# Reading a mixed greasy and charged surface with a nanobody

The site on this target poses an awkward chemical problem. Greasy side chains lie exposed on helix, strand and loop, but lysine, arginine, histidine and acidic residues are threaded among them. A binder has to cover the greasy parts while giving the charged and polar groups suitable partners. The target is a DUF3024 domain-containing protein from Paenibacillus, and the binder is a nanobody. Every structure and every binding outcome here comes from computation; none has been measured.

Target sequence: MDDFTKKRIMKIMDSYTQNKVPVHLKNQIKVSYKIRGNNVTLIEERQGYKSDIWVQMPVAQFRIDEKRKWKVYWQDSKNKWHFIDDIEPNEDFETQLKIVDEGHNGMFWG

Starting nanobody: QVQLVESGGGLVQVGGSLRLSCVVSGSVSASQLMGWYRQAPGKRREMVADIIWRHLTFYAGSVKGRFTISRDNAKKTSYLQMNNVKPEDTGVYYCRLYKFGSYWGQGTQVTVSS

The two are predicted to dock like this:
């Protein structure tokens, strides 16, 4: 993705991930993101059995296509990503983030 | 817009059990933390239990192994199962929802009698 789009996504995701978990739990769980190429991955993290190790569990992946629309993907138990066909591709990243945040009928967050 | 209503408080004997319920009216999602706090007279409100995401739970050390938090997302409800209660468990129990800040219920009194 271009540098302008990447900076905008970073601003949105920095704010989202910093405000998702209450302060009293931030030493035990967190939400993070990674940007690689056209892909934005939302990640849930928790401390493992050793307190200095964080276990990362992907929640969702947002992929911008050649038409500048964001598609939402979920990861199965074999670490394969699948397009979610009942979430319409959309130019507005924040719309797609809101759908994931709200859980989409229990698909995300449990 | 969001209201939380606790129920199930009351008098319980030492070593007994009590189950608290909290129903959320309004919007709640699985991504949002639900919790229970308590306040004894003259003390600050303290965390008792939290539940987030795929039923990931956290407990205060003083209640671990005795209390169990659970939630039913379809019913927008959290539960606190209080077992083997002690006199120090006496206080007002508050339900919490963390959604762009915190929403609190009005509280339900739990009194542990010897």
């Amino acid at each position: 993705m271009d540098d302008f789009t990447k900076k905008r996504i970073m601003k949105i995701m920095d704010s989202y991930t910093q405000n998702k978990v209450p302060v009293h739990l931030k030493n035990q769980i967190k939400v993070s993101y990674k940007i690689r190429g056209n892909n934005v991955t939302l990640i849930e993290e928790r401390q493992g059995y050793k307190s200095d190790i964080w276990v990362q569990m992907p929640v969702a992946q947002f992929r911008i296509d050649e038409k500048r629309k964001w598609k939402v993907y979920w990861q199965d138990s074999k670490n394969k990503w699948h397009f979610i066909d009942d979430i319409e591709p959309n130019e507005d990243f924040e719309t797609q983030l809101k759908i994931v945040d709200e859980g989409h009928n229990g698909m995300f967050w449990g | 817009q969001v209201q939380l209503v606790e129920s199930g408080g009351g008098l319980v004997q030492v070593g007994g059990s009590l189950r608290l319920s909290c129903v959320v009216s309004g919007s709640v999602s699985a991504s949002q933390l639900m919790g229970w706090y308590r306040q004894a007279p003259g003390k600050r409100r303290e965390m008792v239990a939290d539940i987030i995401w795929r039923h990931l739970t956290f407990y205060a050390g003083s209640v671990k192994g005795r209390f169990t938090i659970s939630r039913d997302n379809a019913k927008k409800t959290s539960y606190l199962q209080m077992n083997n209660v002690k006199p120090e468990d006496t206080g007002v129990y508050y339900c919490r929802l963390y959604k762009f800040g915190s929403y609190w219920g009005q509280g339900t009194q739990v009194t542990v009698s010897s």

Numbering runs sequentially along each chain as shown, not by an antibody scheme. In the starting model, W53 of the binder sits centrally in CDR2, against target residues I29, V31, E44 and W109. Around it, I52, L56 and F58 cover I29 and its neighbours, and D50 hydrogen-bonds to H24. R54 lies by W109 and G110. In CDR1, S29 and S31 face K20, D101 and E102, while L33 and, from CDR3, Y98 rest on P22.

## CDR2 over I29 and E44

The first variant carries I52L/L56Y/F58Y, and its predicted binding improves greatly over the parent sequence. L52 keeps I29 and adds L25. Y56 still covers I29 and R46, and now also hydrogen-bonds to E44. Y58 retains the contacts F58 had. A likely reason is that tyrosine at 56 offers both an aromatic face and a polar group where the target presents both kinds of chemistry. The three mutations arrive together, so none can claim the gain alone. All three enter the parent sequence.

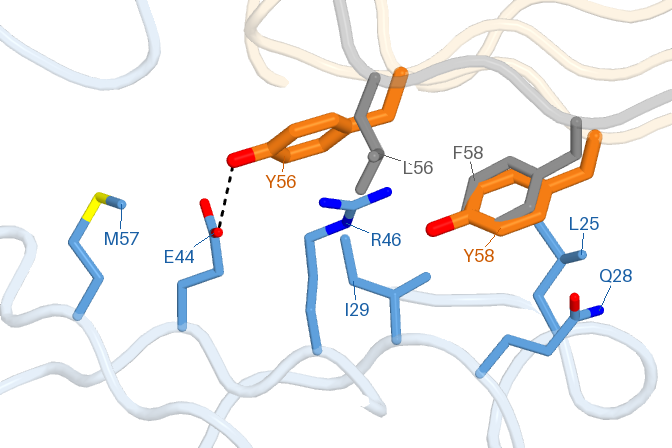
Close-up of L56Y and F58Y, with the old side chains in gray, the new ones in orange and target residues including I29, E44 and R46 in blue. Dashes in these pictures mark polar contacts in a single prediction; only those that persist from model to model count as bonds in the text.

## CDR3 beside P22

Should the binder carry R96Y/Y98H, its affinity for the target is predicted to fall sharply. In the parent, Y98 covers K20, V21 and P22, while R96 only grazes P22 and H24. In the model of the variant, neither new side chain holds a steady contact with the target. The loss of the broad Y98 contact probably matters most, though the pair cannot be separated. The parent stays as it was.

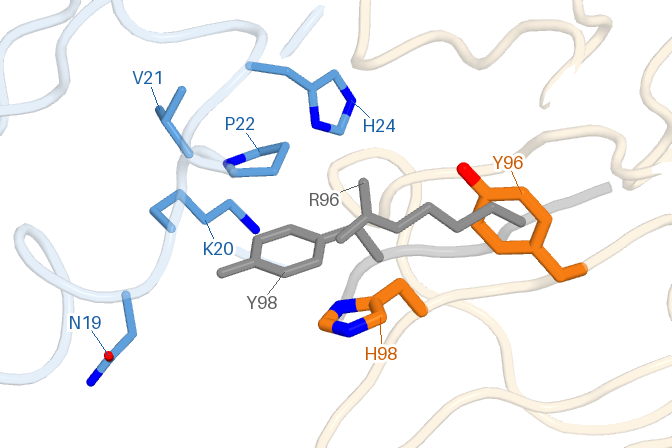
Close-up of R96Y and Y98H near target residues K20, P22 and H24.

## CDR1 between K20 and D101

From what the model says, S31G/L33Q/L52I likely diminishes binding severely. In the parent, S31 hydrogen-bonds to K20 and to the backbone of D101 and touches W109; L33 rests on P22, and L52 on L25 and I29. The variant's predicted pose is too uncertain to read new contacts from. Glycine has no side chain to replace the serine's hydrogen bonds, a plausible contributor. The parent is kept.

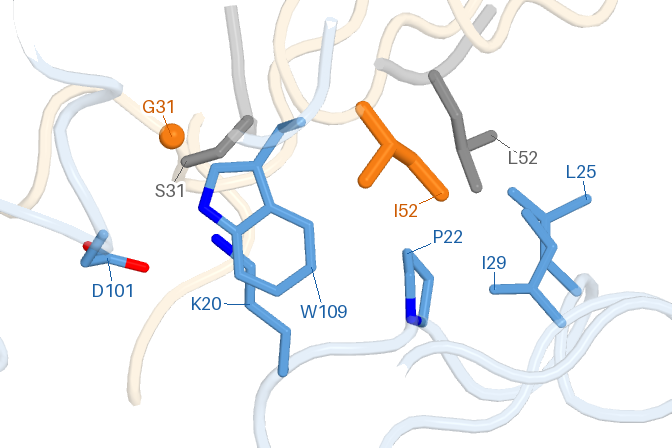
Close-up of S31G and L52I near target residues K20, I29 and D101.

For S29R/S31T/L33F in the binder, the predicted binding verdict is: worsened. S29 had hydrogen-bonded to the backbone of D101 and rested on E102; R29 only grazes E102. T31 loses all of S31's steady contacts. F33 does reach L25 as well as P22, but that extra greasy contact evidently does not make up the difference. The bulkier side chains at 29 and 31 may fit less well than serine. This variant is set aside.

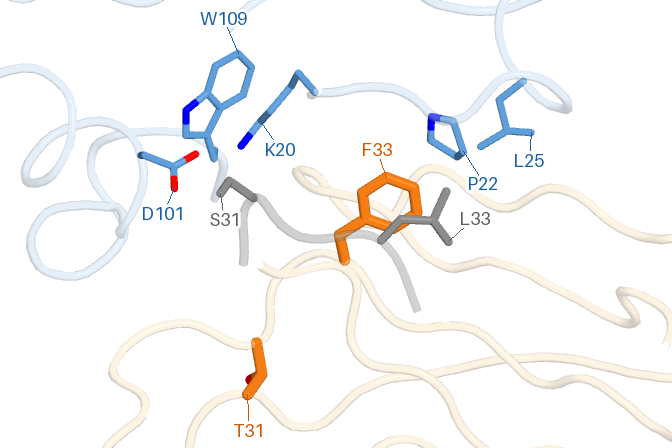
Close-up of S31T and L33F near target residues K20, P22, L25 and D101.

## CDR1 and CDR2 together

The S29V/L52R/Y58Q form of the binder is predicted to grip the target far less tightly. The parent's S29 bonds to the D101 backbone, L52 covers L25 and I29, and Y58 lies over L25, Q28 and I29. No reliable pose emerges for the variant, so its replacement contacts are unknown. Placing a charged arginine where leucine met two greasy residues is a likely fault. The parent carries on.

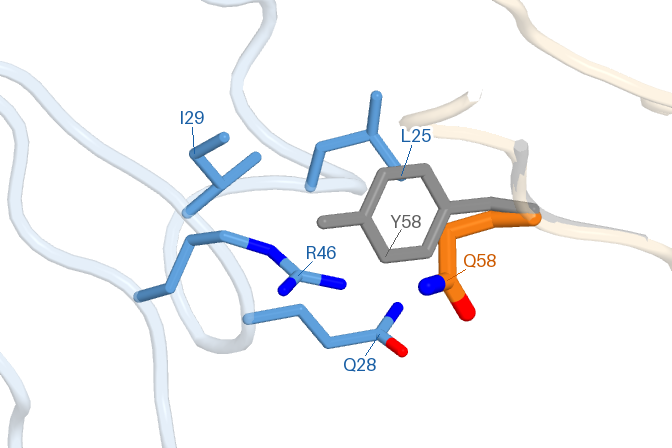
Close-up of Y58Q, with the variant laid onto the parent's pose, near target residues L25, Q28 and I29.

With S31G/Y56L/F100W, predicted binding deteriorates markedly versus the parent sequence. G31 keeps only its backbone hydrogen bond to K20. L56 still touches R46 but loses I29 and E44, including the hydrogen bond. W100 stays against the binder's own Y16, as F100 did. Leucine cannot hydrogen-bond through its side chain, which may explain part of the loss. The parent is unchanged.

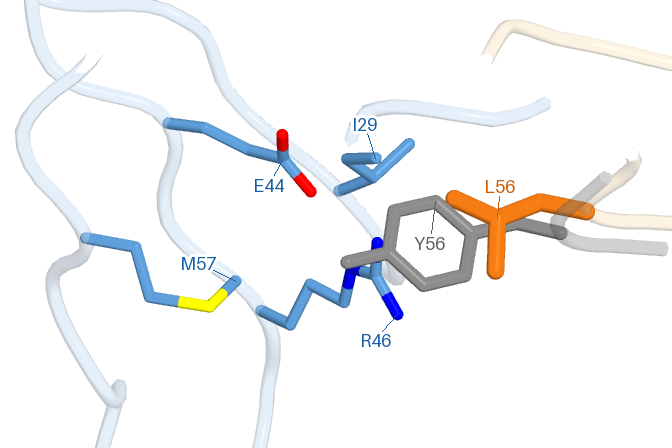
Close-up of Y56L near target residues I29, E44 and R46.

Should the binder carry S29P/Y58F/Y98H, its predicted affinity for the target will fall a long way. P29 touches D101 and E102 but lacks the serine's hydrogen bond. F58 keeps L25 and Q28 and loses I29, while H98 keeps P22 and loses K20 and V21. Proline's inability to replace the serine hydroxyl is one reasonable cause among three. The variant is dropped.

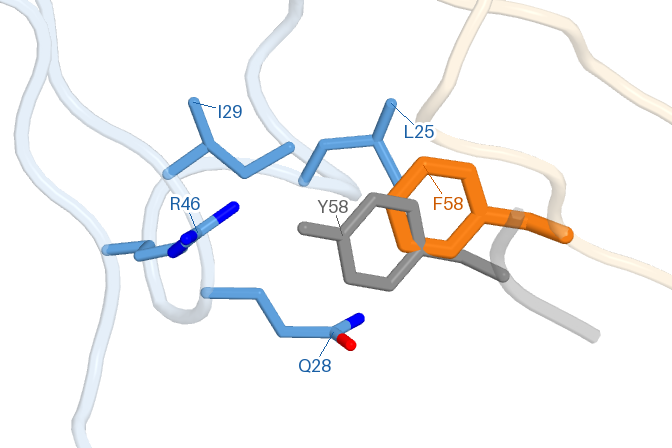
Close-up of Y58F near target residues L25, Q28 and I29.

## R54, Y56 and the CDR3 edge

From what the model says, R54N/R96Y/Y98F likely weakens binding by a large margin. N54 retains the backbone pairing with W109, but not R54's contacts with M57 and G110. Y96 only grazes H24, and F98 keeps all three of Y98's target neighbours. The shorter side chain at 54 is therefore a plausible weak point, although the contacts do not fully explain so large a drop. The parent remains.

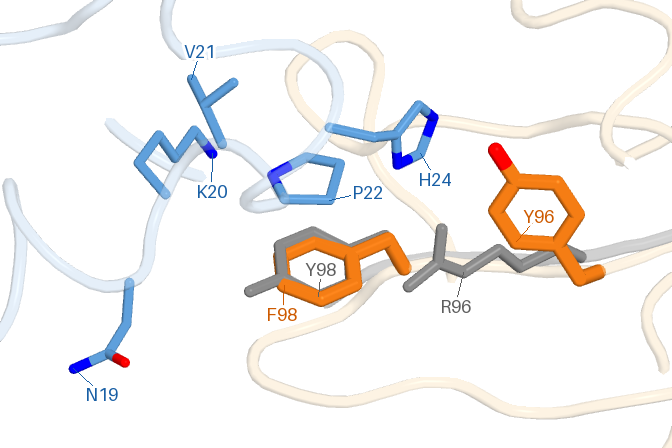
Close-up of R96Y and Y98F near target residues K20, V21, P22 and H24.

Predicted binding verdict for Y56M/R96D/Y98L: much worse. M56 keeps R46 but gives up I29 and E44. D96 has no steady contact, and L98 holds only P22 of the three residues Y98 covered. Both tyrosines are replaced by side chains without an aromatic ring or hydroxyl, which fits the thinner contacts. The variant goes no further.

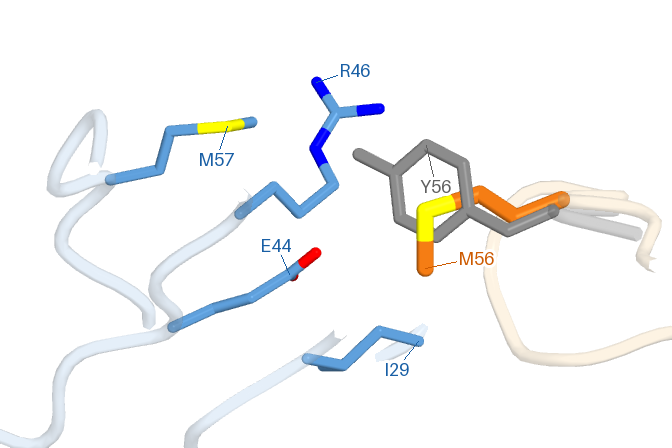
Close-up of Y56M near target residues I29, E44 and R46.

## The polar rim and the CDR3 tip

The S29G/S31E/D50S form is predicted to hold the target far less tightly. In the parent, the two serines serve K20 and D101, and D50 hydrogen-bonds to H24 while touching L25. The variant's pose is not dependable enough to show what replaces them. E31 would bring negative charge near acidic D101 and E102, a probable penalty despite K20 nearby. The parent stands.

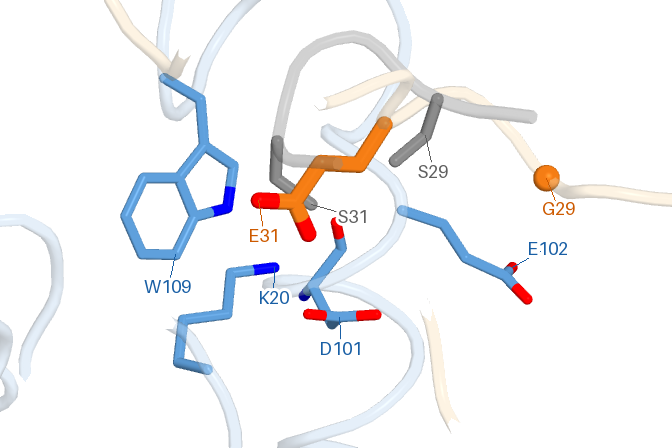
Close-up of S29G and S31E, with the variant laid onto the parent's pose, near target residues K20, D101 and E102.

With L33T/Y98H/F100R, predicted binding improves over the parent sequence. T33 still rests on P22. H98 gives up K20 but keeps V21 and P22, and its side chain hydrogen-bonds to the backbone of N19. R100 leaves Y16 and grazes N19. The new polar contact from H98 may help, but Y98H also appears in two weaker variants, so its value seems to depend on its companions. These three mutations join the parent sequence.

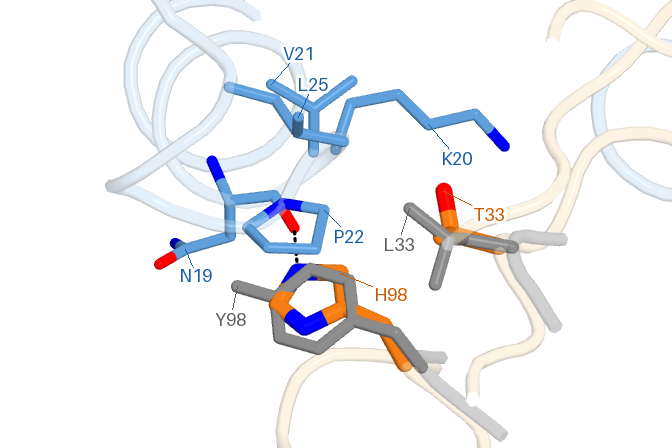
Close-up of L33T and Y98H near target residues N19, V21 and P22.

Should the binder carry S29Y/Y56D, its affinity is predicted to drop sharply. Y29 finds no steady contact. D56 forms a salt bridge with R46, yet loses I29 and the hydrogen bond to E44. Aspartate is small and negatively charged, so it covers less greasy surface and sits poorly beside E44; that may outweigh the new bridge. The parent is retained.

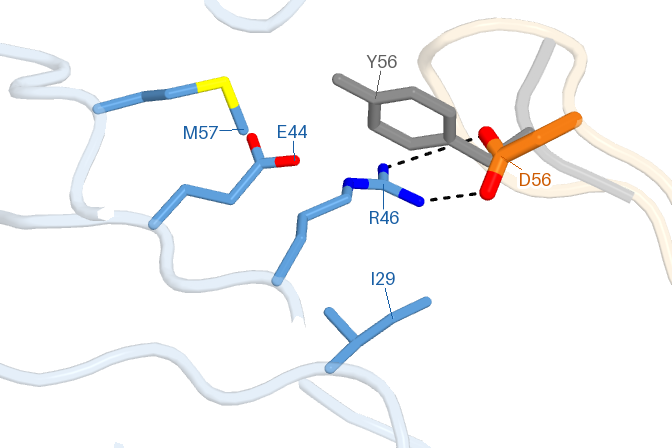
Close-up of Y56D near target residues I29, E44 and R46.

## CDR3 beside P22 and H24

From what the model says, R96Y/G101S likely enhances binding. Y96 now rests on P22, which R96 only grazed, while Y37 and D50 of the binder both gain contact with H24. S101, like G101, has no steady target contact. An aromatic ring suits proline, a fair reason for the gain. R96Y was also present in two weaker variants, but those had Y98 replaced by histidine or phenylalanine in an earlier parent. Both mutations are carried forward.

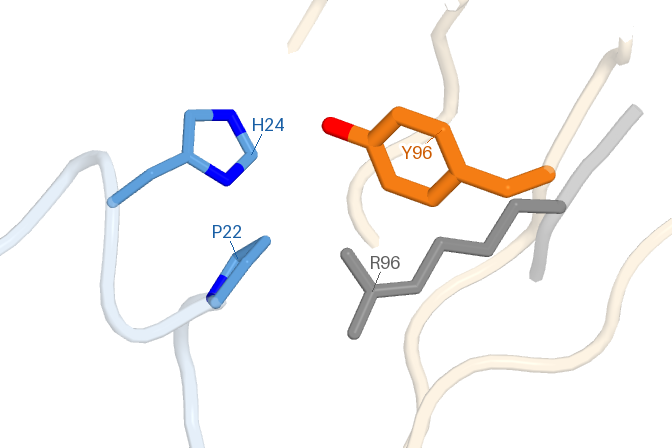
Close-up of R96Y near target residues P22 and H24.

## CDR2 from L25 to W109

Predicted binding verdict for L52G/R54Y/Y58F: far worse. The parent's L52 covers L25 and I29, R54 touches M57, W109 and G110, and Y58 spans L25, Q28 and I29. The variant's pose is too doubtful to compare. Glycine at 52 removes the greasy side chain altogether, a likely part of the loss. The parent holds its place.

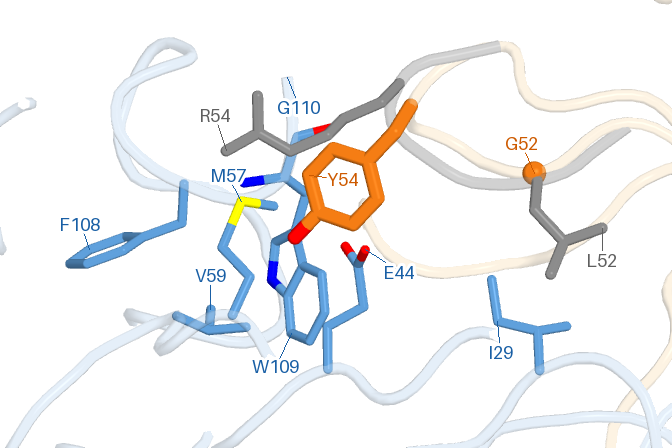
Close-up of L52G and R54Y, with the variant laid onto the parent's pose, near target residues I29, M57 and W109.

The S31N/L52S/Y58Q form is predicted to grip the target far less tightly. It alters S31, with its bonds to K20 and D101, along with L52 and Y58 over I29. Again, no trustworthy pose shows the new contacts. Serine and glutamine are both poorer matches than leucine and tyrosine for a greasy surface, which probably contributes. The variant is not kept.

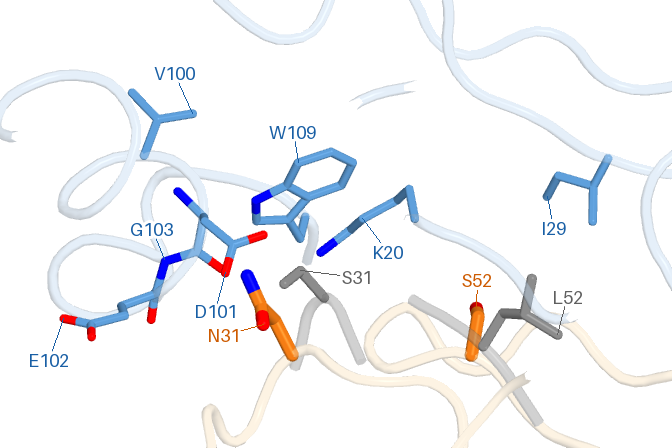
Close-up of S31N and L52S, with the variant laid onto the parent's pose, near target residues K20, I29 and D101.

With Y56L/R100G, predicted binding deteriorates versus the parent sequence. L56 keeps R46 but loses I29 and E44. R54 forms a salt bridge with E44, though it also comes near R46, and Y96 exchanges P22 for a hydrogen bond to H24. G100 grazes N19 as R100 did. Losing the tyrosine's mixed contacts likely costs more than these rearrangements return. The parent is unaltered.

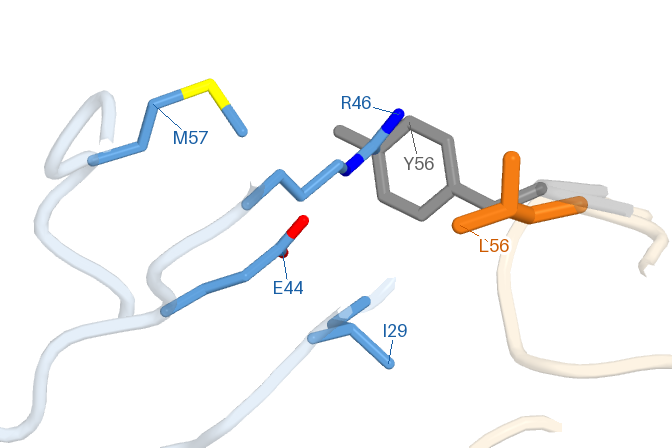
Close-up of Y56L near target residues I29, E44, R46 and M57.

Should the binder carry D50P/L52Y/Y56W, its predicted affinity will fall steeply. The parent's D50 hydrogen-bonds to H24, L52 covers L25 and I29, and Y56 bonds to E44. The variant's new contacts cannot be read with confidence. Proline cannot supply the acidic group that meets H24, one plausible reason. The parent survives unchanged.

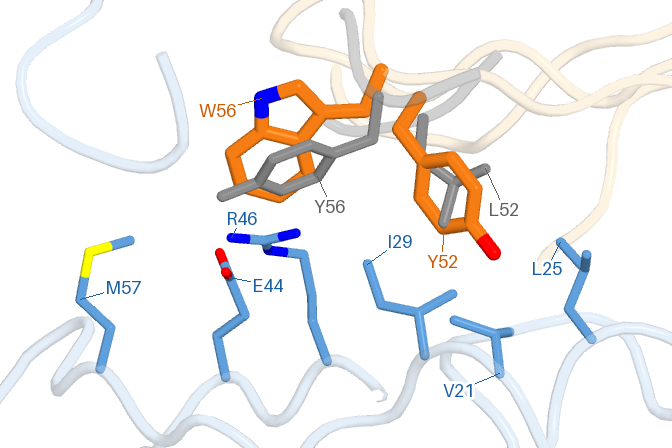
Close-up of L52Y and Y56W, with the variant laid onto the parent's pose, near target residues L25, I29 and E44.

The best design overall is thus the parent that took on R96Y/G101S, predicted to bind far better than the starting nanobody.

Final nanobody: QVQLVESGGGLVQVGGSLRLSCVVSGSVSASQTMGWYRQAPGKRREMVADILWRHYTYYAGSVKGRFTISRDNAKKTSYLQMNNVKPEDTGVYYCYLHKRSSYWGQGTQVTVSS

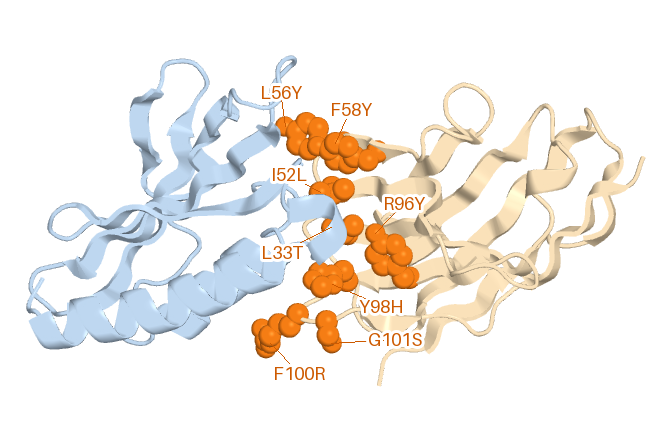
The whole final complex, with the target in pale blue, the binder in pale orange and the side chains that differ from the start as orange spheres.

## What this target wants from a binder

The predictions favor a CDR2 that matches the site's mixed chemistry. Leucine at 52 suits L25 and I29; the polar, charged, bulky aromatic and absent side chains tried there all accompany losses. Tyrosine at 56 covers I29 and R46 while bonding to E44, and no replacement tried keeps that set. Tyrosine at 58 is favored over glutamine and, less clearly, phenylalanine. W53 carries the broadest contact and was never altered, so its importance is inferred from the model alone.

At the rim, the models favor small, hydroxyl-bearing serines at 29 and 31 by K20 and D101, an acidic D50 for H24, and a long R54 beside M57, W109 and G110. Every replacement tried at these positions comes with weaker predicted binding, though always alongside other mutations.

CDR3 depends more on context. Y96 and H98 work together beside P22 in the best design, with T33 and R100 also present, yet the same two residues fare badly in other combinations. It is safest to treat them as a set, and to avoid trading away greasy cover or hydrogen bonds for a single new charge contact.